The surface this antibody Fv covers is a stretch of loops, strand residues and a short helix on a cold-shock domain (CSD) protein from Bacillota. Lysines and glutamates cluster in one part, while another offers exposed phenylalanines, a glycine-rich loop and a pair of serines.

Target sequence: MKREGIVKWFKEEKGYGRIMLDGEDGNHVFVHFSSILLDKDRFGDGFRFLKQGQKVSFDLVENPNSTDQKQVAENVIIISD

Starting design: VH: QVQLQESGPGLVKPSETLSLTCTVSGFSVGDYVNHWVRQAPGKGLEWLGVIDDEGDTTYNTPFTSRLTISVDTSKNQFSLKLSSVTAADTAVYYCARSRLNVLLHWGQGTLVTVSS VL: EIVLTQSPDFQSVTPKEKVTITCRASQSVRQALHWYQQKPDQSPKLLIKHAEFLNSGIPSRFSGSGSGTDFTLTINSLEAEDAATYYCQQGIEYPLTFGQGTKLEIK

Computed backbone of the complex, before any changes:
């Protein structure tokens, strides 16, 4: 299910972070660097990362049986900085 | 310039603890993700474990009961202790720094021989 | 854990020839697949990161491709200095794992 959000934070050394679903600070979605789609204009060295405040689109994947991350972003694309 | 250098005894007796130190320069050891990897003579590379920039460790499954990785930020070092060693632990031990689990920077390696 | 299987284990090659080494993962690693070169008595050296990105200072005759489970390292015109063992490594999850290695020798 395609959704949008605003990056809350991202830890570049470990490669994961949180996206505010629909831009709302009360609902966060987990994102791993491997789920960020490659954009060679942004990631010319192959290291994919997000920055706080970026607007993104993604597929929302729900994992209700997970003990850790119940909502995960996949196929993440940066829409705007 | 980012550099990593392994140091420690080259000979360890069976059943004792193998203890190695990686001294780093060009970066603060506690701000990055650092790994230990080893290679038995004539064999492939084996990942041992990691200590991350928050001090959390993860160990490869065969080593969870014997391996400790720690950091000393005051000396800009991180260390490996492997208890109860046998001849199977004879290997070249490498320290490395990663970004997103890409092992970008490697030390030169140090051979540790486990022998009576 | 994710098992990486390289092919071939060993290859004897003539200079200037094109060499292809493959790495197959037991499950998807997306693009988190990296290649290292190791010469005798040296530490591994990163060649290719994230499947296809040439590391700084690595000759352009090296290239990488693939995504998911099937990956290839290519040396387009083999040089004598390329005699080494090559390893793939997945970085998508712990434990990090390596392929068993591919040894290249010059005929």
């Amino acid at each position: 299910m395609k959704r949008e959000g605003i990056v809350k934070w991202f830890k570049e050394e470990k490669g994961y972070g949180r996206i505010m679903l629909d831009g709302e600070d009360g609902n966060h979605v987990f994102v791993h660097f491997s789920s960020i789609l490659l954009d060679k204009d942004r990631f010319g060295d192959g290291f994919r990362f997000l920055k706080q405040g970026q607007k993104v689109s993604f597929d929302l994947v729900e994992n209700p049986n997970s003990t850790d991350q119940k909502q995960v972003a996949e196929n993440v694309i940066i829409i705007s900085d | 310039q980012v550099q990593l250098q392994e140091s420690g005894p080259g000979l360890v007796k069976p059943s004792e603890t193998l203890s190695l130190t990686c001294t780093v320069s060009g970066f603060s050891v506690g701000d990055y993700v650092n790994h230990w990897v080893r290679q038995a003579p004539g064999k492939g590379l084996e990942w041992l474990g990691v200590i991350d920039d928050e001090g959390d460790t993860t160990y490869n499954t065969p080593f969870t009961s014997r391996l400790t990785i720690s950091v000393d930020t005051s000396k800009n070092q991180f260390s490996l202790k492997l208890s109860s060693v046998t001849a199977a632990d004879t290997a070249v031990y490498y320290c490395a720094r990663s970004r997103l689990n890409v092992l970008l920077h490697w030390g030169q390696g140090t051979l540790v021989t486990v022998s009576s | 854990e994710i098992v990486l299987t390289q092919s071939p284990d060993f290859q004897s090659v003539t200079p200037k020839e094109k060499v292809t080494i493959t790495c197959r993962a037991s499950q998807s690693v997306r693009q988190a697949l990296h290649w290292y070169q190791q010469k005798p008595d040296q530490s591994p050296k990163l060649l290719i990161k994230h499947a296809e990105f040439l590391n700084s200072g690595i000759p352009s005759r090296f290239s990488g491709s693939g995504s998911g489970t099937d990956f290839t390292l290519t040396i387009n015109s083999l040089e004598a200095e390329d005699a080494a063992t090559y390893y793939c490594q997945q970085g998508i999850e712990y434990p990090l794992t390596f392929g068993q290695g591919t040894k290249l020798e010059i005929k």

All structures and binding effects here, however reasonable they look, are computed rather than measured. Binder residues are marked heavy or light and numbered sequentially along each chain, not by an antibody scheme. Unmarked residues belong to the target.

In round 1, heavy Asp31→Glu leaves the ranking about the same. This CDR-H1 position only grazes Glu13 with either acid, so the extra methylene finds no new partner. The starting design is kept.

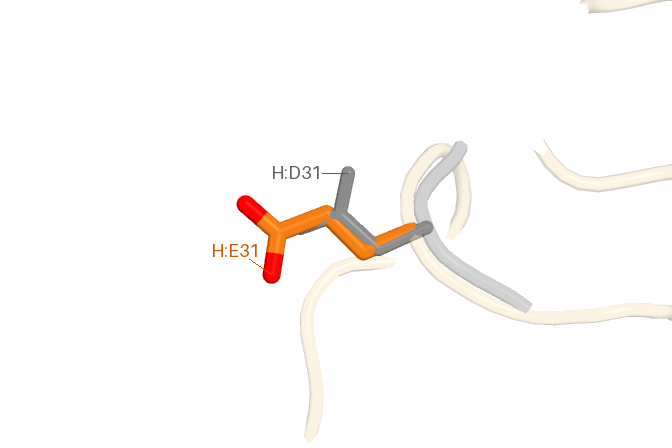
Heavy Asp31→Glu, with the old side chain gray and the new one orange; target residues, blue in close-ups, are too distant to appear here. The close-ups each come from a single predicted structure, whose polar contacts are dashed; the discussion ignores those that don't recur across predictions.

In round 2, light His50→Ile ranks lower. The CDR-L2 histidine lies against Gly46 and Phe47 and hydrogen-bonds to the Gly46 backbone. Isoleucine keeps the packing but cannot make that bond, which suggests that nonpolar contact alone is a poorer match. The salt bridge from light Glu52 to Lys40 and the contact of light Ile92 with Ser34 also disappear.

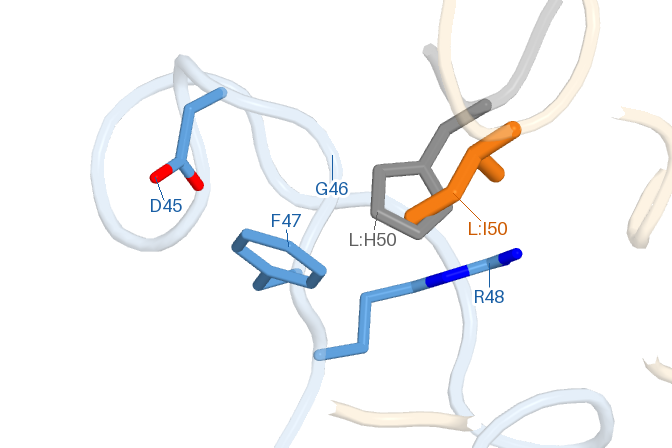
Light His50→Ile beside Gly46 and Phe47.

Round 3 brings light Phe53→Thr, which is expected to reduce affinity sharply. The CDR-L2 ring spreads across Leu38, Lys40, Gly44, Asp45 and Gly46, where the glycines leave backbone accessible to a flat side chain. Threonine is probably too small to cover this patch, although the variant cannot be placed reliably on the target.

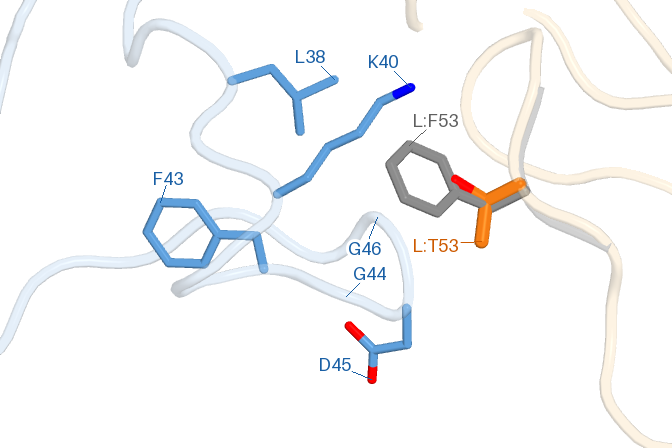
Light Phe53→Thr, overlaid on the earlier design's pose, with Leu38, Lys40 and Phe43 through Gly46.

Heavy Leu100→Arg, in round 4, is strongly disfavored by the calculation. Leucine reaches from CDR-H3 to Phe33 and Phe47. No dependable complex emerges with arginine, and the cost of burying a charge in this nonpolar spot is a plausible cause.

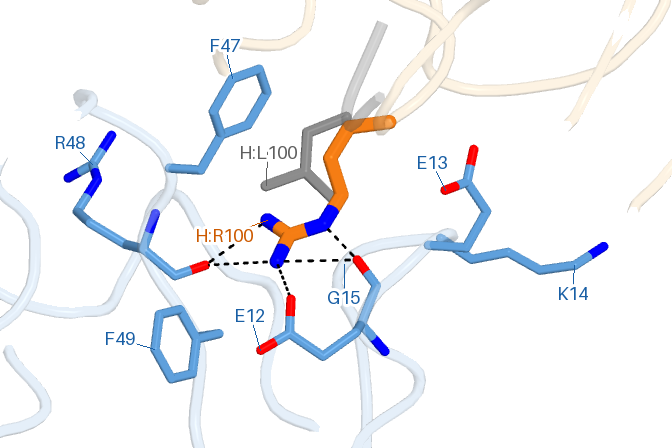
Heavy Leu100→Arg with Glu12 through Gly15 and Phe47 through Phe49.

Round 5 combines heavy Val33→Lys, heavy Asp52→Tyr and light Ile92→Ser, and ranks far lower. The original residues respectively touch Glu13, form a salt bridge with Lys14 and rest against Ser34. Tyrosine cannot replace the charge pairing, but the new binding geometry is uncertain and no single swap can be blamed.

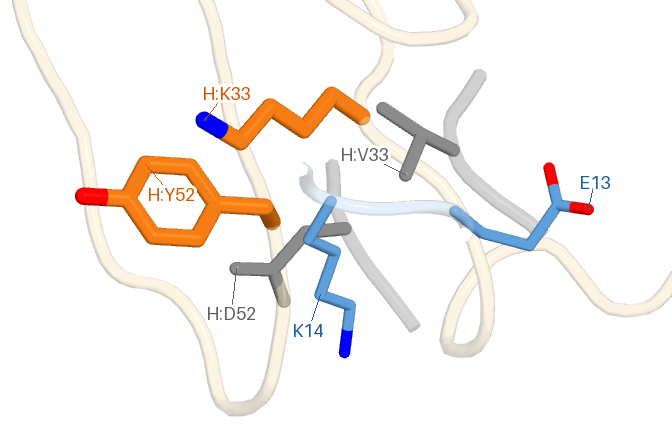
Heavy Val33→Lys and heavy Asp52→Tyr near Glu13 and Lys14.

Round 6 brings light Ala32→Val, which is expected to enhance affinity. Alanine at this CDR-L1 position has no steady contact with the target, whereas valine reaches Phe33. Its added methyl groups appear to fill a small gap beside the ring. This becomes the best design so far.

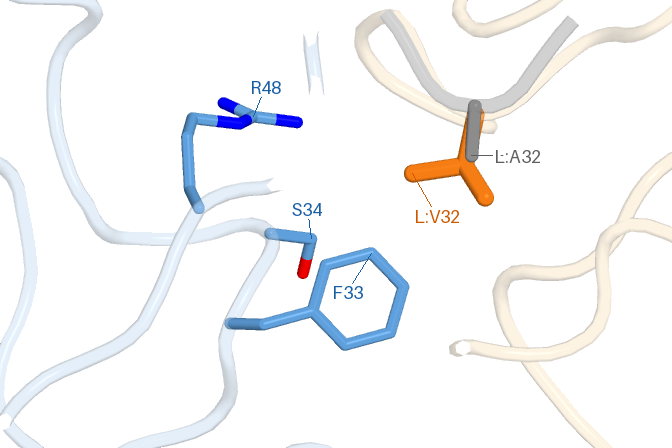
Light Ala32→Val with Phe33, Ser34 and Arg48.

In round 7, light Val32→Leu, light His50→Arg and light Phe53→His are together predicted to be severely damaging. They alter the new Phe33 contact, the hydrogen bond to Gly46 and the aromatic cover of the glycine-rich loop all at once. Their effects cannot be separated, and the variant has no trustworthy placement. Light Val32 stays.

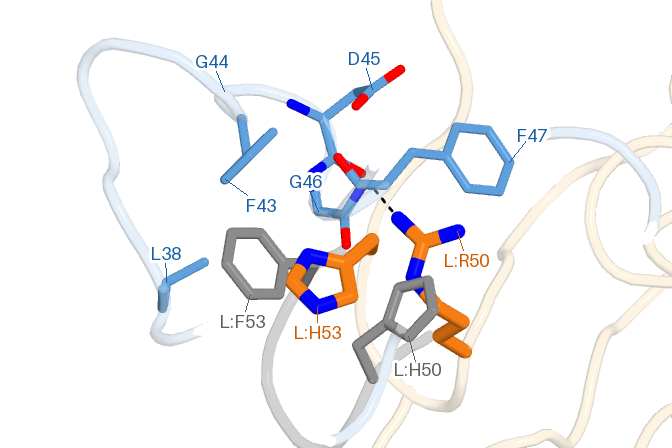
Light His50→Arg and light Phe53→His alongside Leu38 and Phe43 through Phe47.

Round 8 joins heavy Asp31→Glu, light Arg30→Ile and light Gly91→Thr, a set the calculation strongly disfavors. The CDR-L1 arginine hydrogen-bonds to Ser35 and the Ser34 backbone and pairs with Glu74, while isoleucine merely brushes Ser34. Neither of the other new residues holds a steady contact. Light His50 gains contact with Phe33 but loses its bond to Gly46, and light Ile92 leaves Ser34. Since the heavy swap was neutral earlier, suspicion falls on the light pair.

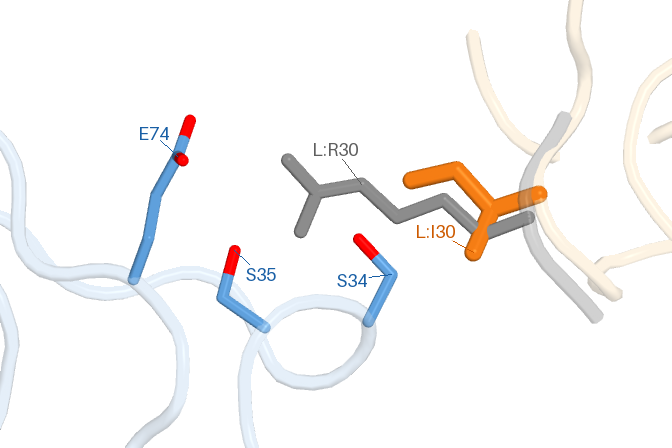
Light Arg30→Ile with Ser34, Ser35 and Glu74.

Light Arg30→Gln, light Phe53→Leu and light Gly91→Met rank far lower in round 9. The set removes the charge facing Glu74, takes the ring off the glycine-rich loop and adds bulk near Phe33. Any of these could matter, and the modelled complex is too uncertain to say which.

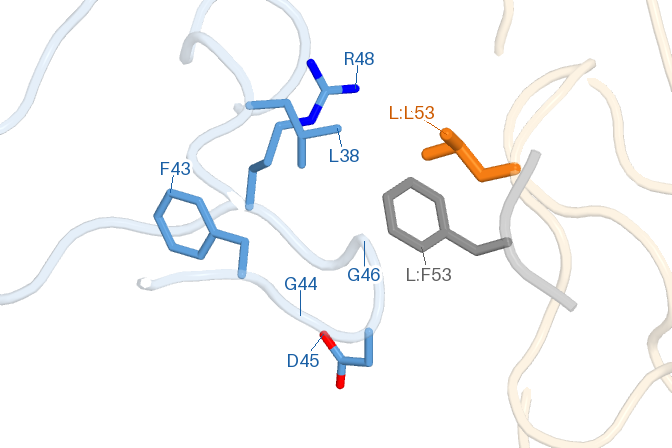
Light Phe53→Leu near Leu38, Phe43 through Gly46, and Arg48.

In round 10, heavy Glu54→Gln is expected to reduce affinity. The CDR-H2 glutamate forms salt bridges with Lys11 and Lys14, which glutamine only skims. Heavy Leu100 gains contact with Lys14 as heavy Val33 loses Glu13. Because acid and amide are nearly the same size, the negative charge is probably what counts.

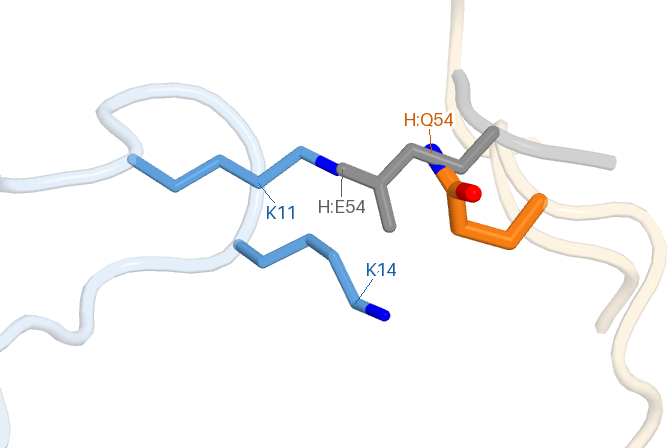
Heavy Glu54→Gln facing Lys11 and Lys14.

Light Val32→Tyr, the swap of round 11, is predicted to be highly damaging. Valine fits against Phe33, but tyrosine yields no reliable arrangement of the complex. Taken with the alanine comparison, this suggests a space that rewards modest bulk and cannot hold a large ring.

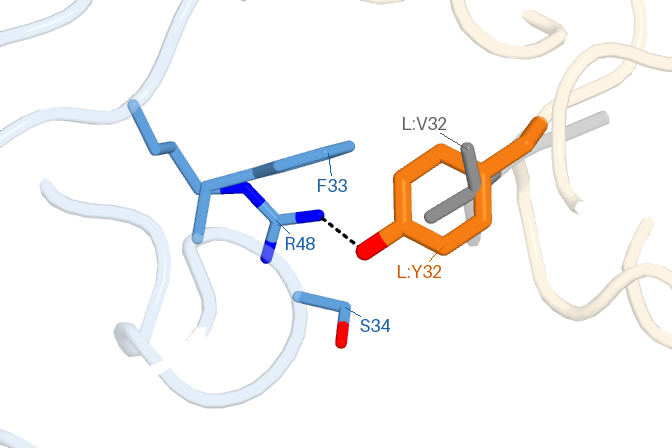
Light Val32→Tyr with Phe33, Ser34 and Arg48.

In round 12, light Gly91→Ile ranks far lower. Glycine in CDR-L3 hardly reaches Phe33, while isoleucine sits against it. Heavy Leu100 again gains Lys14 and heavy Val33 loses Glu13. These contacts do not explain so large a drop; the loop may need glycine's small size or backbone freedom.

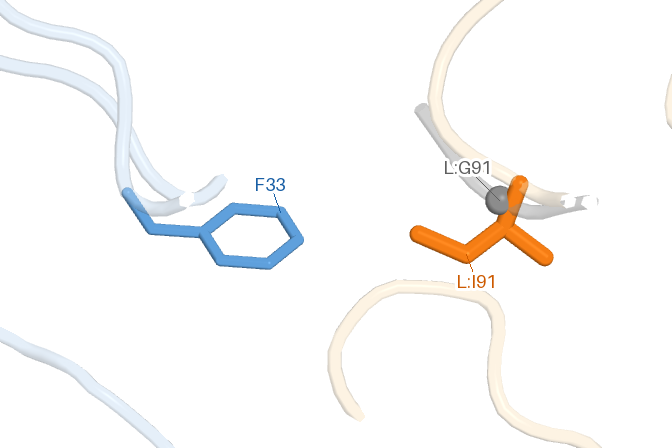
Light Gly91→Ile beside Phe33.

Round 13 combines heavy Asn34→His, light Arg30→Lys and light Ile92→Leu, and is favored by the calculation. Lysine retains hydrogen bonding to Ser34 and Ser35 and the salt bridge with Glu74. Leucine lightly touches His32 and Ser34, and heavy position 34 has no steady target contact before or after. Heavy Leu100 gains Lys14, while heavy Val33 and heavy Asp52 lose their packing against Glu13 and Lys14, respectively. The contacts give no clear reason for the gain, and all three swaps pass into the best design so far.

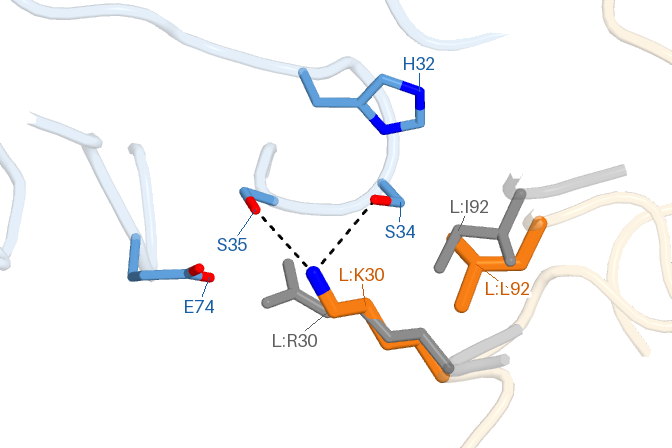
Light Arg30→Lys and light Ile92→Leu with His32, Ser34, Ser35 and Glu74.

The reversal light Lys30→Arg, in round 14, is predicted to be tolerated, with little change in rank. Arginine engages the same serines and Glu74, adding a bond to the Ser34 backbone to no evident benefit. The preceding gain therefore probably owes more to one or both of the other swaps. Lysine is kept.

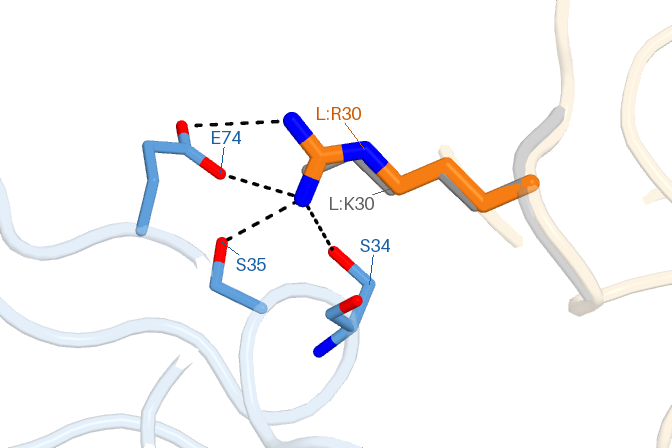
Light Lys30→Arg with Ser34, Ser35 and Glu74.

Heavy Leu100→Met, in round 15, is predicted to be advantageous. Methionine keeps Phe33 and Phe47, trades contact with Lys14 for Glu12 and Gly15, and forms a backbone-to-backbone hydrogen bond with Glu13. Nearby, heavy Tyr32 settles against Glu13, heavy Asp52 against Lys14, and heavy Arg99 pairs with Glu12, although light Gln31 loses contact with Leu38. A flexible, unbranched chain may seat the loop better while avoiding the charge that arginine brought. The swap is carried forward.

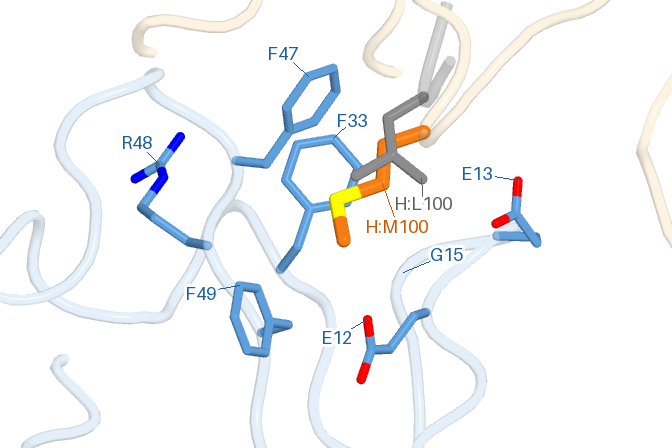
Heavy Leu100→Met among Glu12, Glu13, Gly15, Phe33 and Phe47.

In round 16, heavy Arg99→Lys ranks about level with the best design so far. Both CDR-H3 residues form a salt bridge with Glu12 and lie along Glu13 and Phe47, and lysine adds some packing against Glu12. A long, positive side chain seems sufficient, and arginine stays.

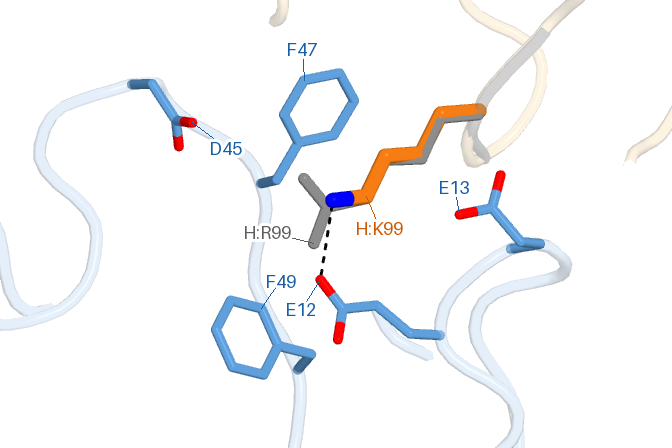
Heavy Arg99→Lys with Glu12, Glu13, Asp45, Phe47 and Phe49.

The best design overall is that of round 15, carrying heavy Asn34→His, heavy Leu100→Met, light Arg30→Lys, light Ala32→Val and light Ile92→Leu. It ranks far higher than the start, and its interface is predicted with confidence.

Final design: VH: QVQLQESGPGLVKPSETLSLTCTVSGFSVGDYVHHWVRQAPGKGLEWLGVIDDEGDTTYNTPFTSRLTISVDTSKNQFSLKLSSVTAADTAVYYCARSRMNVLLHWGQGTLVTVSS VL: EIVLTQSPDFQSVTPKEKVTITCRASQSVKQVLHWYQQKPDQSPKLLIKHAEFLNSGIPSRFSGSGSGTDFTLTINSLEAEDAATYYCQQGLEYPLTFGQGTKLEIK

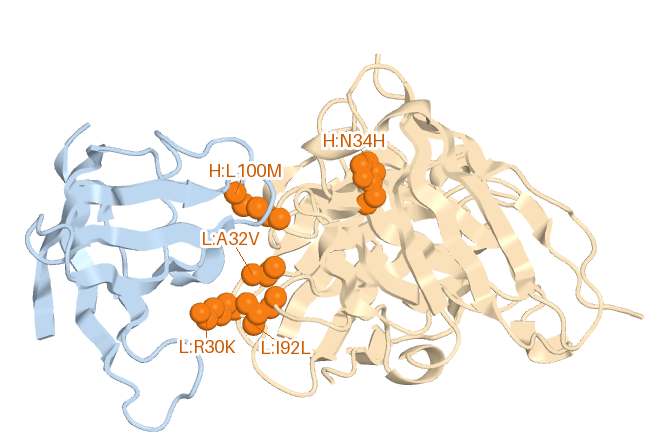
The whole final complex, with the target pale blue, the binder pale orange and the side chains that differ from the start as orange spheres.

For this target, the predictions favor well-fitted nonpolar contact with Phe33 and Phe47. Methionine at heavy 100 spans both rings, heavy Val102 and heavy Leu104 adjoin Phe47, and valine at light 32 meets Phe33. Along the glycine-rich loop, they favor the broad ring of light Phe53 and the backbone hydrogen bond made by light His50.

Around this core, the calculation prefers complementary charge: acids in CDR-H2, notably heavy Glu54, facing Lys11 and Lys14, and arginine or lysine at heavy 99 facing Glu12. Either base also serves at light 30 beside Ser34, though its links to Ser35 and Glu74 do not persist in the final model. Heavy His34 and light Leu92 are supported only in combination. The changes predicted to be worth avoiding are a positive charge at heavy 100, a large ring at light 32, bulk in place of light Gly91, and loss of the ring at light 53, the hydrogen bond at light 50 or the charge at heavy 54.